# Mutating a nanobody against a Marivivens SCP2 protein

The target is the SCP2 sterol-binding domain-containing protein from Marivivens.

Target sequence: MTFEDNVAIIRKGTERASLSDTLKFDCGDDGCIVLGPEGVATADAPADCTIRISTDNLSKLLHGKLNPMTGVMMGKLKVSGNPAVAMKLGQLISQSL

Starting nanobody, numbered sequentially like the target: EVQLVESGGGLVQPGGSLRLSCAASDYFFRIQIMGWYRQAPGKGREFVAAIDVSGEPDYADSVKGRFTISRDNSKNTVYLQMNSLRAEDTAVYYCAALTKSRPFGKYWGQGTQVTVSS

Predicted starting complex, target first:
């Protein structure tokens, strides 16, 4: 799965959501995906919560093939900032898939 | 608050075995996943193995086939059976846990030393 495929999935998953906080997926050299009140952007901007994760592992996460807590334990994702933001937005994304 | 106590570390010869234990505090039912990390001198802390509430294990590639993680809910304890130990397995082994209320912030034990040496 490409970085752009992940962006499309996230946009679909949040198209009907009302967002007050910002969440960033930091995929390293592939780029960043920021979700916020103005929608989804592919910019490296500050966010209330950042999830550091590879493009491949983000794809697995979005398709339900990576348990987030197992991912944290295995070091496949790292959460910084306010983790409540990640739980809220992750729930919205997974419901649309 | 989760408190984790490791035991079972020690000195062992190459090819030998050890079993590590990690006992959890009164909040064991809140723990969603427990596991083990290790840290060799001069290196960062490295994932070893984890087990979730359903009993599903995961392992680092470097230990697959040699280490087995298991859990005993009656004793609120997780075990790491380490077989075919090598010098490169020498490290401080740390127990770690994630809970429902803190799913991204790990609780850590104090660590137990494992030394594999002739």
């Amino acid at each position: 799965m490409t970085f752009e495929d992940n962006v499309a999935i996230i946009r679909k998953g949040t198209e009907r959501a009302s967002l007050s906080d910002t969440l960033k997926f930091d995929c390293g050299d592939d780029g960043c995906i920021v979700l916020g009140p103005e929608g989804v952007a592919t910019a490296d901007a500050p966010a209330d919560c950042t999830i550091r994760i590879s493009t491949d592992n983000l794809s697995k996460l979005l398709h339900g093939k990576l348990n987030p807590m197992t991912g944290v334990m295995m070091g496949k994702l790292k959460v910084s900032g306010n983790p409540a933001v990640a739980m809220k937005l992750g729930q919205l994304i997974s419901q649309s898939l | 608050e989760v408190q984790l106590v490791e035991s079972g570390g020690g000195l062992v010869q190459p090819g030998g075995s050890l079993r590590l234990s990690c006992a959890a505090s009164d909040y064991f039912f809140r723990i969603q996943i427990m596991g083990w990390y290790r840290q060799a001198p001069g290196k960062g802390r490295e994932f070893v193995a984890a087990i979730d509430v359903s009993g599903e294990p995961d392992y680092a590639d470097s230990v697959k086939g040699r280490f087995t993680i298991s859990r005993d809910n009656s004793k609120n304890t997780v075990y790491l059976q380490m077989n075919s130990l090598r010098a490169e397995d020498t490290a401080v082994y740390y127990c770690a846990a994630l809970t429902k209320s803190r799913p991204f912030g790990k609780y850590w034990g104090q660590g137990t030393q494992v030394t594999v040496s002739s």

All structures and effects here are computed: a prediction decides each outcome, and nothing has been measured.

## CDR1 and CDR3

Problem: What happens when the starting nanobody receives Q32E and M34F in CDR1?

Solution: The pair is predicted to improve binding, and this mutant becomes the template. E32 rests against target M69 as the glutamine did, and F34, like the methionine, only grazes target M73. These unchanged contacts do not explain the gain, and neither mutation can be credited alone.

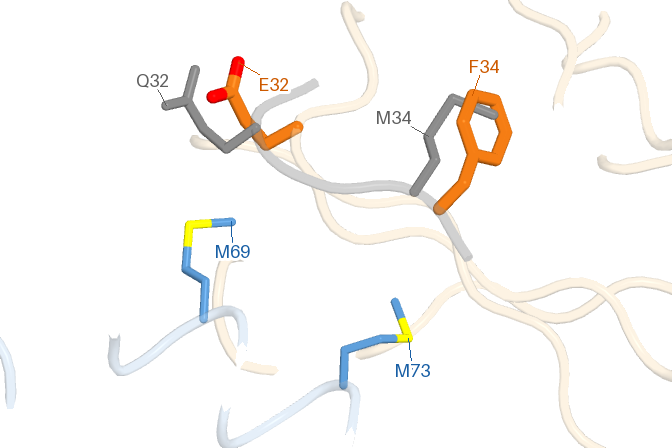
Q32E and M34F near target M69 and M73, with old side chains gray, new ones orange and target residues blue. Dashes in these pictures mark polar contacts in a single prediction; the text goes by what most predictions agree on, which may be fewer bonds.

Problem: How does F104Y in CDR3 fare?

Solution: The calculation strongly disfavors it. The template's F104 lies against target V72, V79, P83 and M87, while the mutant cannot be placed reliably. Tyrosine adds only a hydroxyl, which probably fits poorly among these nonpolar side chains.

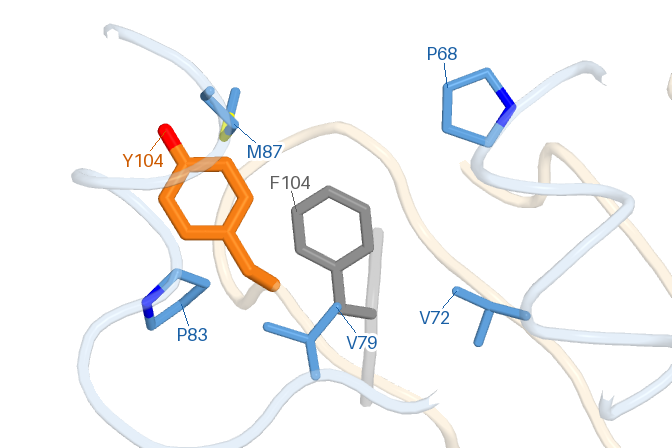
F104Y overlaid on the template's pose, with target P68, V72, V79, P83 and M87.

## The bases of the loops

Problem: What do G35Y in CDR1 and A96M in CDR3 do together?

Solution: They are predicted to impair binding severely. In the template, G35 skims target M73 and A96 presses against it; the mutant has no dependable binding mode. Either larger side chain could fill space that the methionine needs.

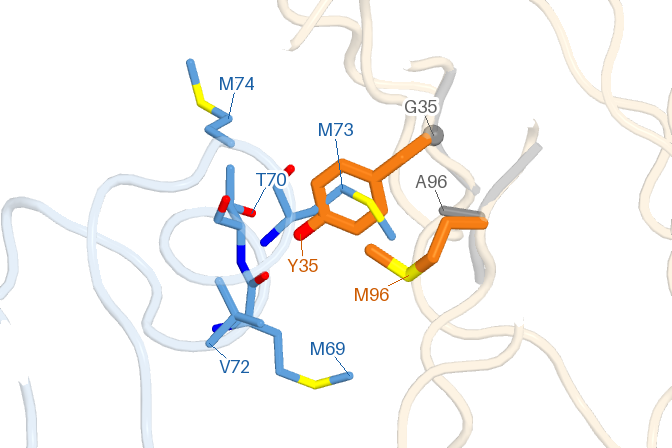
G35Y and A96M overlaid on the template's pose, with target M69, T70, V72, M73 and M74.

Problem: What about A50Y in CDR2 with A97Y in CDR3?

Solution: This mutant is also heavily disfavored by the calculation. Nanobody A50 sits against target M73, which A97 hardly reaches. With two tyrosines the placement becomes uncertain, plausibly through crowding, though their effects cannot be separated.

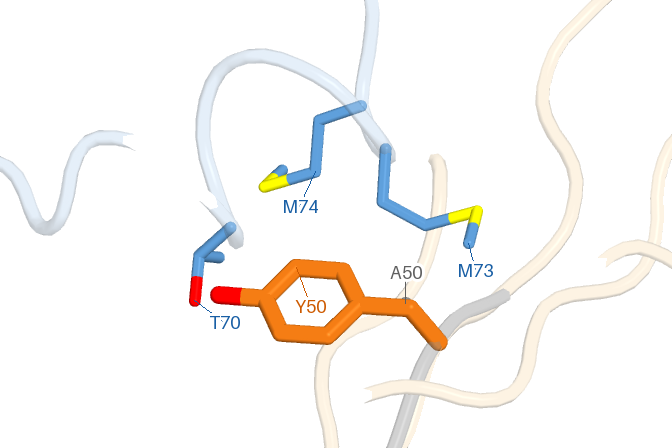
A50Y overlaid on the template's pose, with target T70, M73 and M74.

Problem: How does CDR1 respond to I33Y?

Solution: Predicted binding falls sharply. Nanobody I33 nestles against M69, T70 and M73 on a target helix, and the mutant yields no convincing complex. A long aromatic side chain is probably too bulky here.

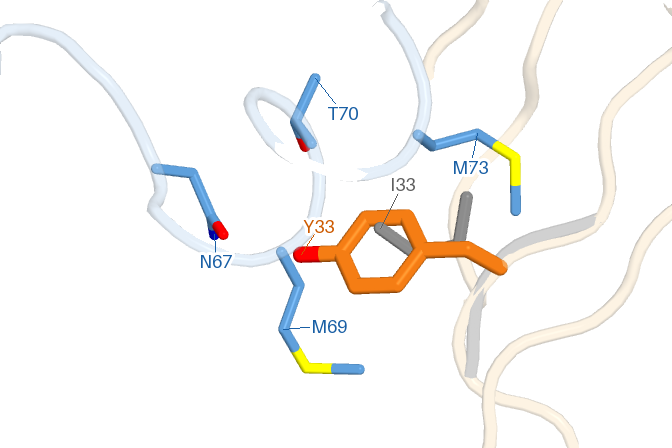
I33Y overlaid on the template's pose, with target N67, M69, T70 and M73.

Problem: What follows from F34Y in CDR1 and K106A in CDR3?

Solution: The calculation disfavors them by a wide margin and settles on no clear arrangement. Template F34 only brushes target M73, while K106 lies along target V72 and M73. Losing lysine's hydrocarbon stem may matter, but so may the added hydroxyl.

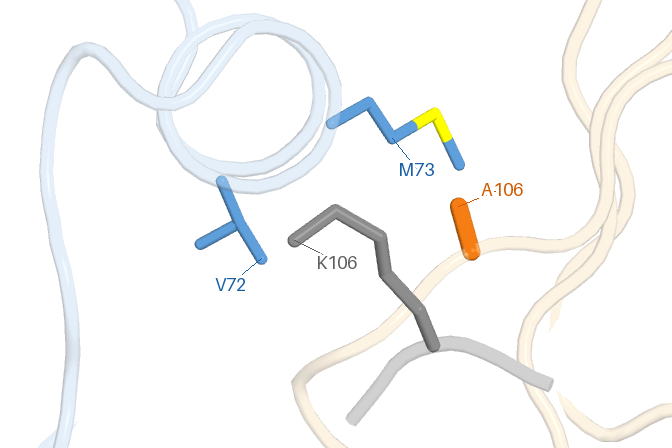
K106A beside target V72 and M73.

## Loop positions 104 and 32

Problem: What is the effect of F104N in CDR3?

Solution: It is predicted to impair binding greatly. A small polar amide replaces the ring that covers target V72, V79, P83 and M87, and no reliable complex emerges. Asparagine likely offers this greasy patch too little nonpolar surface.

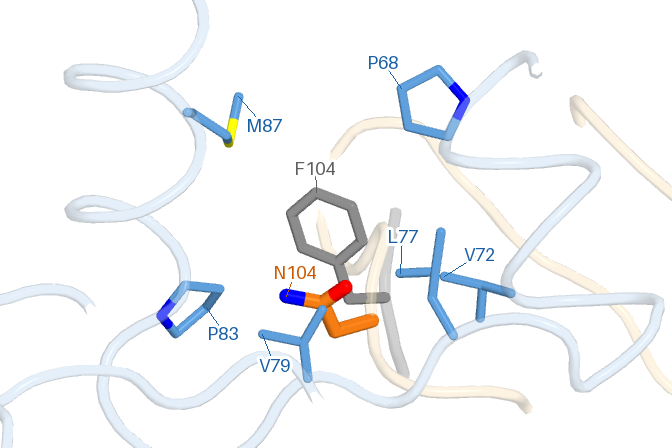
F104N overlaid on the template's pose, with target P68, V72, L77, V79, P83 and M87.

Problem: And F104A?

Solution: Alanine is strongly disfavored by the calculation too, with the nanobody's position unresolved. A methyl group is nonpolar but cannot span the patch that phenylalanine covers. Taken with tyrosine and asparagine, this suggests that both size and nonpolar character matter.

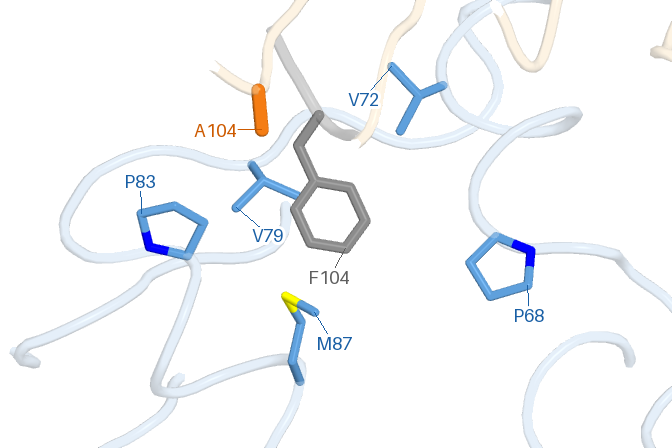
F104A overlaid on the template's pose, with target P68, V72, V79, P83 and M87.

Problem: What does E32Y do in CDR1?

Solution: A large loss of binding is predicted. The template's E32 leans on target M69, but the mutant has no trustworthy placement. Glutamine and glutamate both make that contact, so a flexible, polar side chain may fit better than a bulky ring.

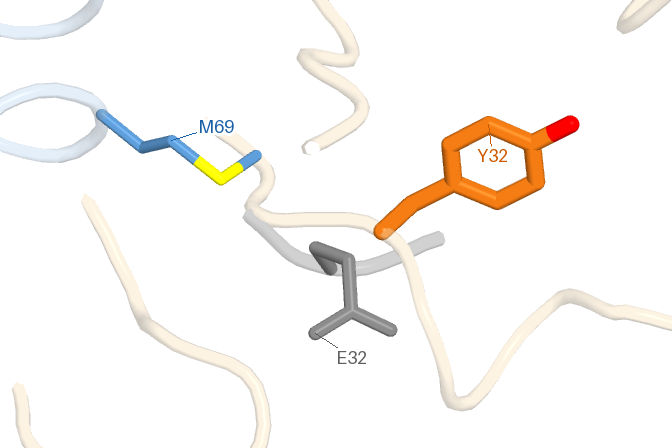
E32Y overlaid on the template's pose, with target M69.

## CDR2 and its neighboring loops

Problem: How does D58H in CDR2 fare alongside K106P in CDR3?

Solution: The calculation favors this mutant, which becomes the template. H58 keeps aspartate's contact with target M74 and adds target T70. P106 touches target V72 but gives up M73, and nanobody A50 also eases away from M73. Histidine's ring may cover the helix better, and proline may stiffen CDR3, but neither mutation is tested alone.

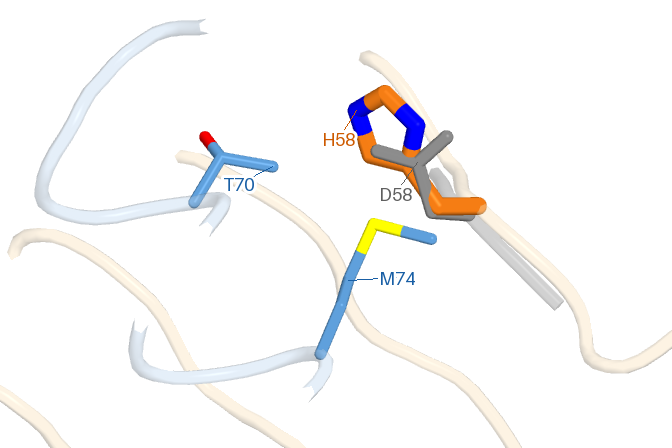
D58H beside target T70 and M74.

Problem: What comes of combining I33F in CDR1 with F104I in CDR3?

Solution: Binding is predicted to be much impaired. Template I33 meets target M69, T70 and M73, and F104 meets target V72, V79, P83 and M87; the mutant has no credible docking. The new ring may crowd the first site, while isoleucine may underfill the second.

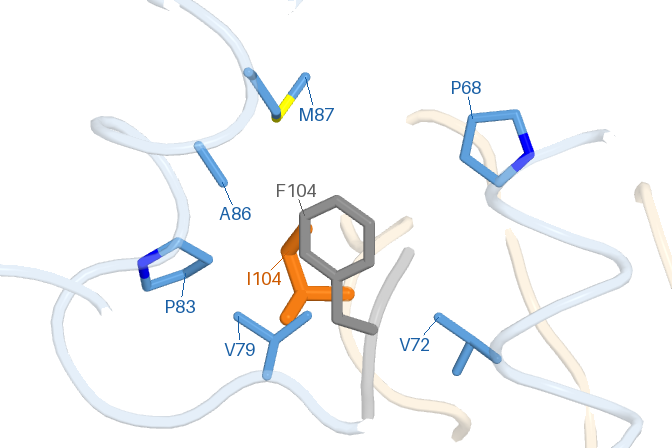
F104I with target P68, V72, V79, P83, A86 and M87.

Problem: What does A50P do in CDR2?

Solution: It is strongly disfavored by the calculation. Alanine only grazes target M73 in this template, whereas proline contacts both M73 and M74, and nanobody P106 also gains M73. However, nanobody F47 and A96 both lose M73. Proline seems to disturb how that methionine is seated, so a new contact need not mean a better fit.

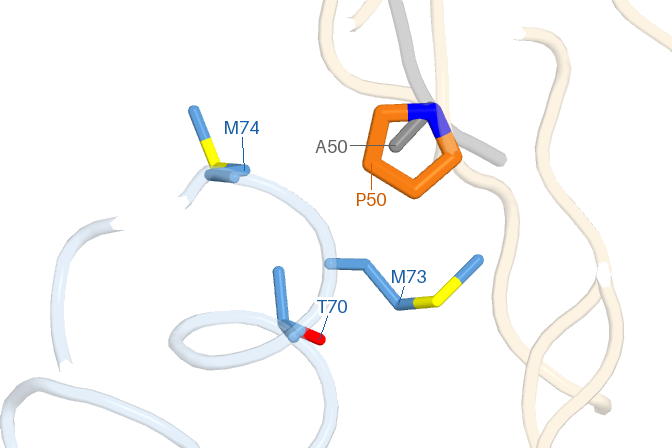
A50P with target T70, M73 and M74.

## The stem of CDR3

Problem: How do A97F and L98M fare together?

Solution: They are predicted to impair binding substantially. F97, like alanine, hardly touches target M73. M98 keeps leucine's contacts with target V72 and M73 but loses M69. Nanobody K100 picks up M69, while A96 loses M73, P103 loses M69 and F104 loses V72. Either mutation could be loosening the loop's fit.

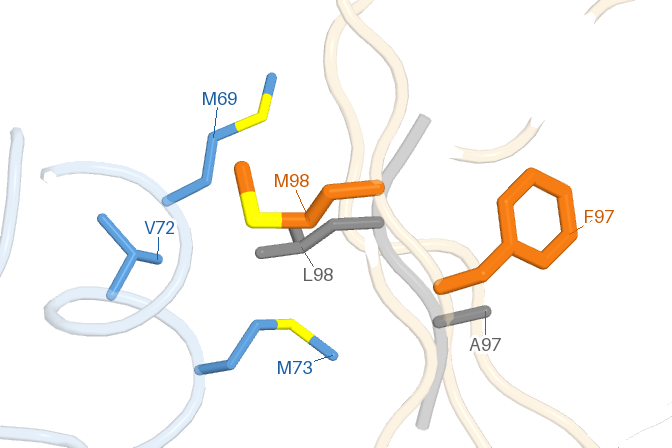
L98M and A97F with target M69, V72 and M73.

Problem: What about A96K with L98F?

Solution: Again the calculation strongly disfavors the mutant, leaving its placement in doubt. Template A96 contacts target M73, and L98 contacts target M69, V72 and M73. Lysine may bury a charge against methionine, and phenylalanine may overfill leucine's space.

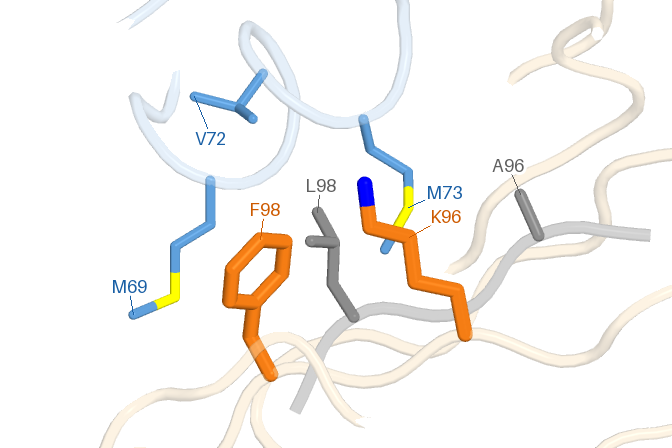
L98F and A96K with target M69, V72 and M73.

## Along CDR2

Problem: What is the effect of H58L?

Solution: Predicted binding drops steeply. The template's H58 rests on target T70 and M74, and leucine gives no well-defined complex. Both aspartate and histidine support an interface, so this position may prefer a polar side chain despite the neighboring methionine.

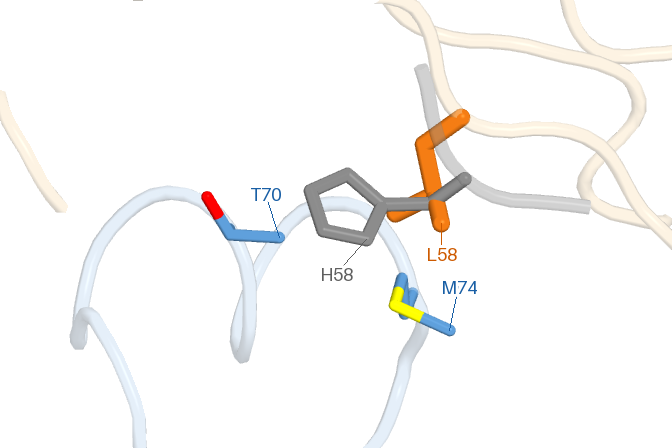
H58L beside target T70 and M74.

Problem: What does S54G do?

Solution: Predicted binding is essentially unchanged, and the template is kept. Neither serine nor glycine touches the target consistently, which probably explains the indifference.

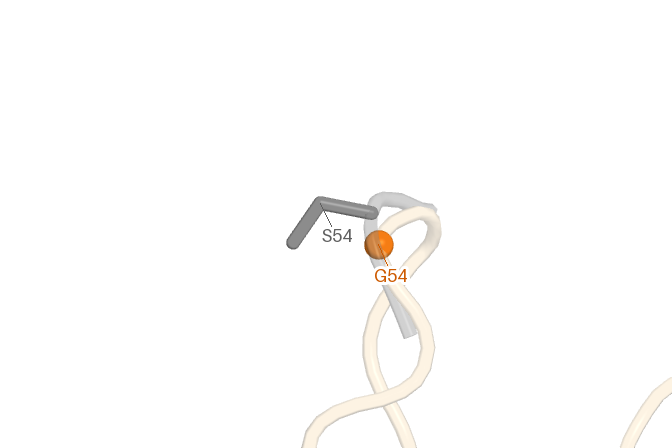
S54G, with no target residue close enough to draw.

## The tip of CDR3, then CDR1

Problem: How does P103M fare with F104I?

Solution: The pair is predicted to impair binding. M103 retains proline's contact with target M69, but I104 keeps only target P83, losing V72, V79 and M87. Nanobody K100 gains M69, and L98 loses M73. Isoleucine's smaller reach is a likely cause, although removing proline may also alter the loop.

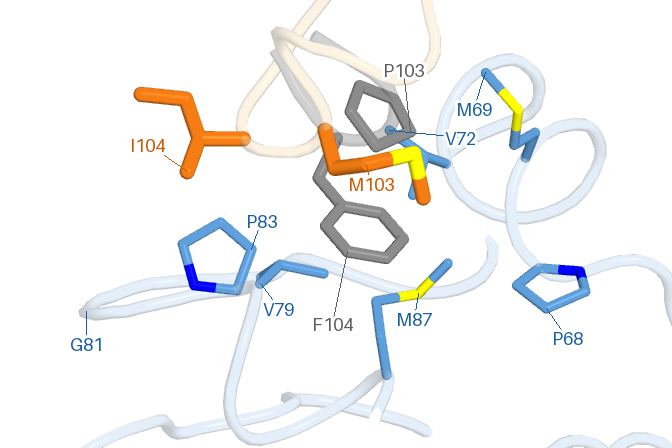
F104I and P103M with target P68, M69, V72, V79, G81, P83 and M87.

Problem: And P103D with F104W?

Solution: This combination is heavily disfavored by the calculation. D103 has no consistent contact, where proline met target M69. W104 keeps target V79, P83 and M87, trading V72 for P68. The charged aspartate may suit the methionine poorly, or the larger ring may sit awkwardly.

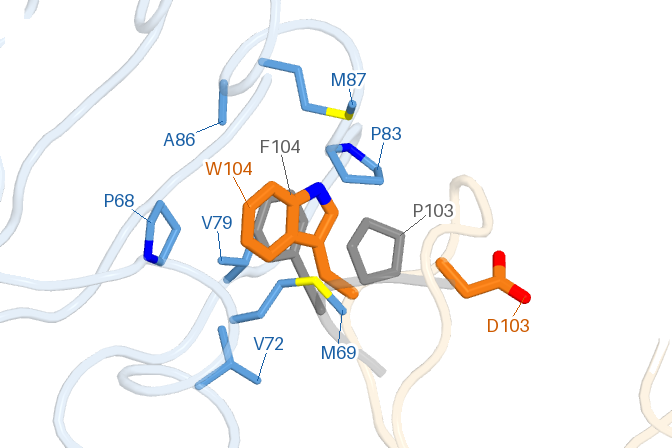
F104W and P103D with target P68, M69, V72, V79, P83, A86 and M87.

Problem: What does I33V do in CDR1?

Solution: It is predicted to improve binding and is carried forward. Valine, one carbon smaller, still contacts target M69, T70 and M73. Nanobody A50 regains M73, while F104 loses target V72. The trimmed side chain may let the helix settle more comfortably, consistent with the predicted cost of tyrosine here.

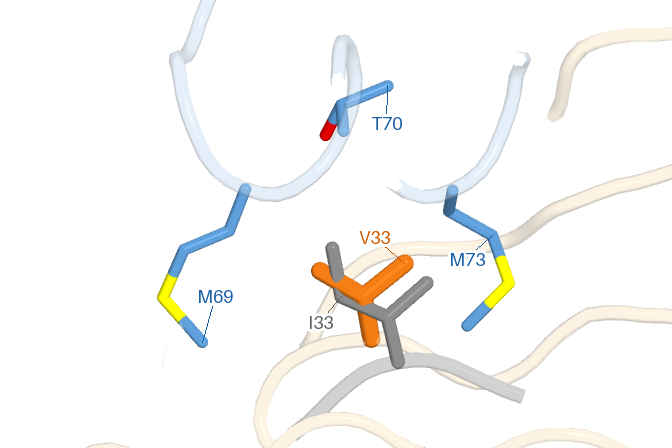
I33V with target M69, T70 and M73.

## What this target wants

The best design carries Q32E, I33V, M34F, D58H and K106P. Its predicted binding is far better than the starting nanobody's, though the modelled interface is only moderately confident.

Final nanobody: EVQLVESGGGLVQPGGSLRLSCAASDYFFRIEVFGWYRQAPGKGREFVAAIDVSGEPHYADSVKGRFTISRDNSKNTVYLQMNSLRAEDTAVYYCAALTKSRPFGPYWGQGTQVTVSS

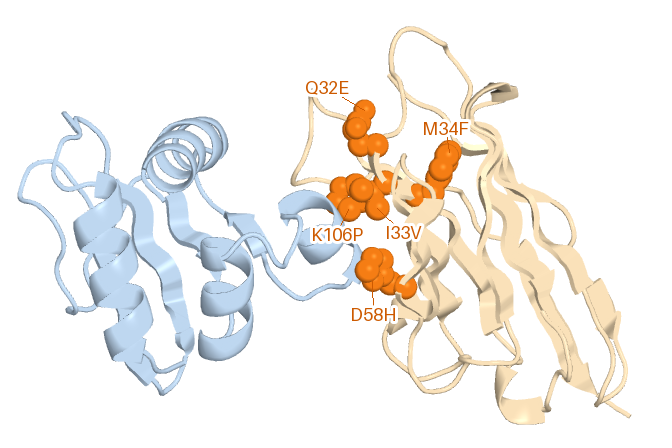
The final complex, with the target pale blue, the nanobody pale orange and side chains that differ from the start as orange spheres.

The predictions favor a close, largely nonpolar fit around target M73. Nanobody V33, Y37, F47, A50, A96 and L98 surround it, and framework Y37 also hydrogen-bonds to its backbone, although Y37 and F47 are never varied. A small branched side chain is favored at nanobody position 33, as is keeping G35, A50, A96 and L98. Every mutant that adds bulk at these positions is disfavored, though most carry two mutations.

For the patch formed by target V79, P83, A86 and M87, the calculation prefers phenylalanine at nanobody position 104. Tyrosine, asparagine and alanine are each strongly disfavored there, and isoleucine and tryptophan are disfavored in the pairs tried.

Beside the target helix, the predictions favor polar H58 against target T70 and M74, and flexible E32 alongside P103 against target M69. They argue against leucine at 58 and tyrosine at 32, and against assuming that a larger or greasier side chain always suits a hydrophobic target.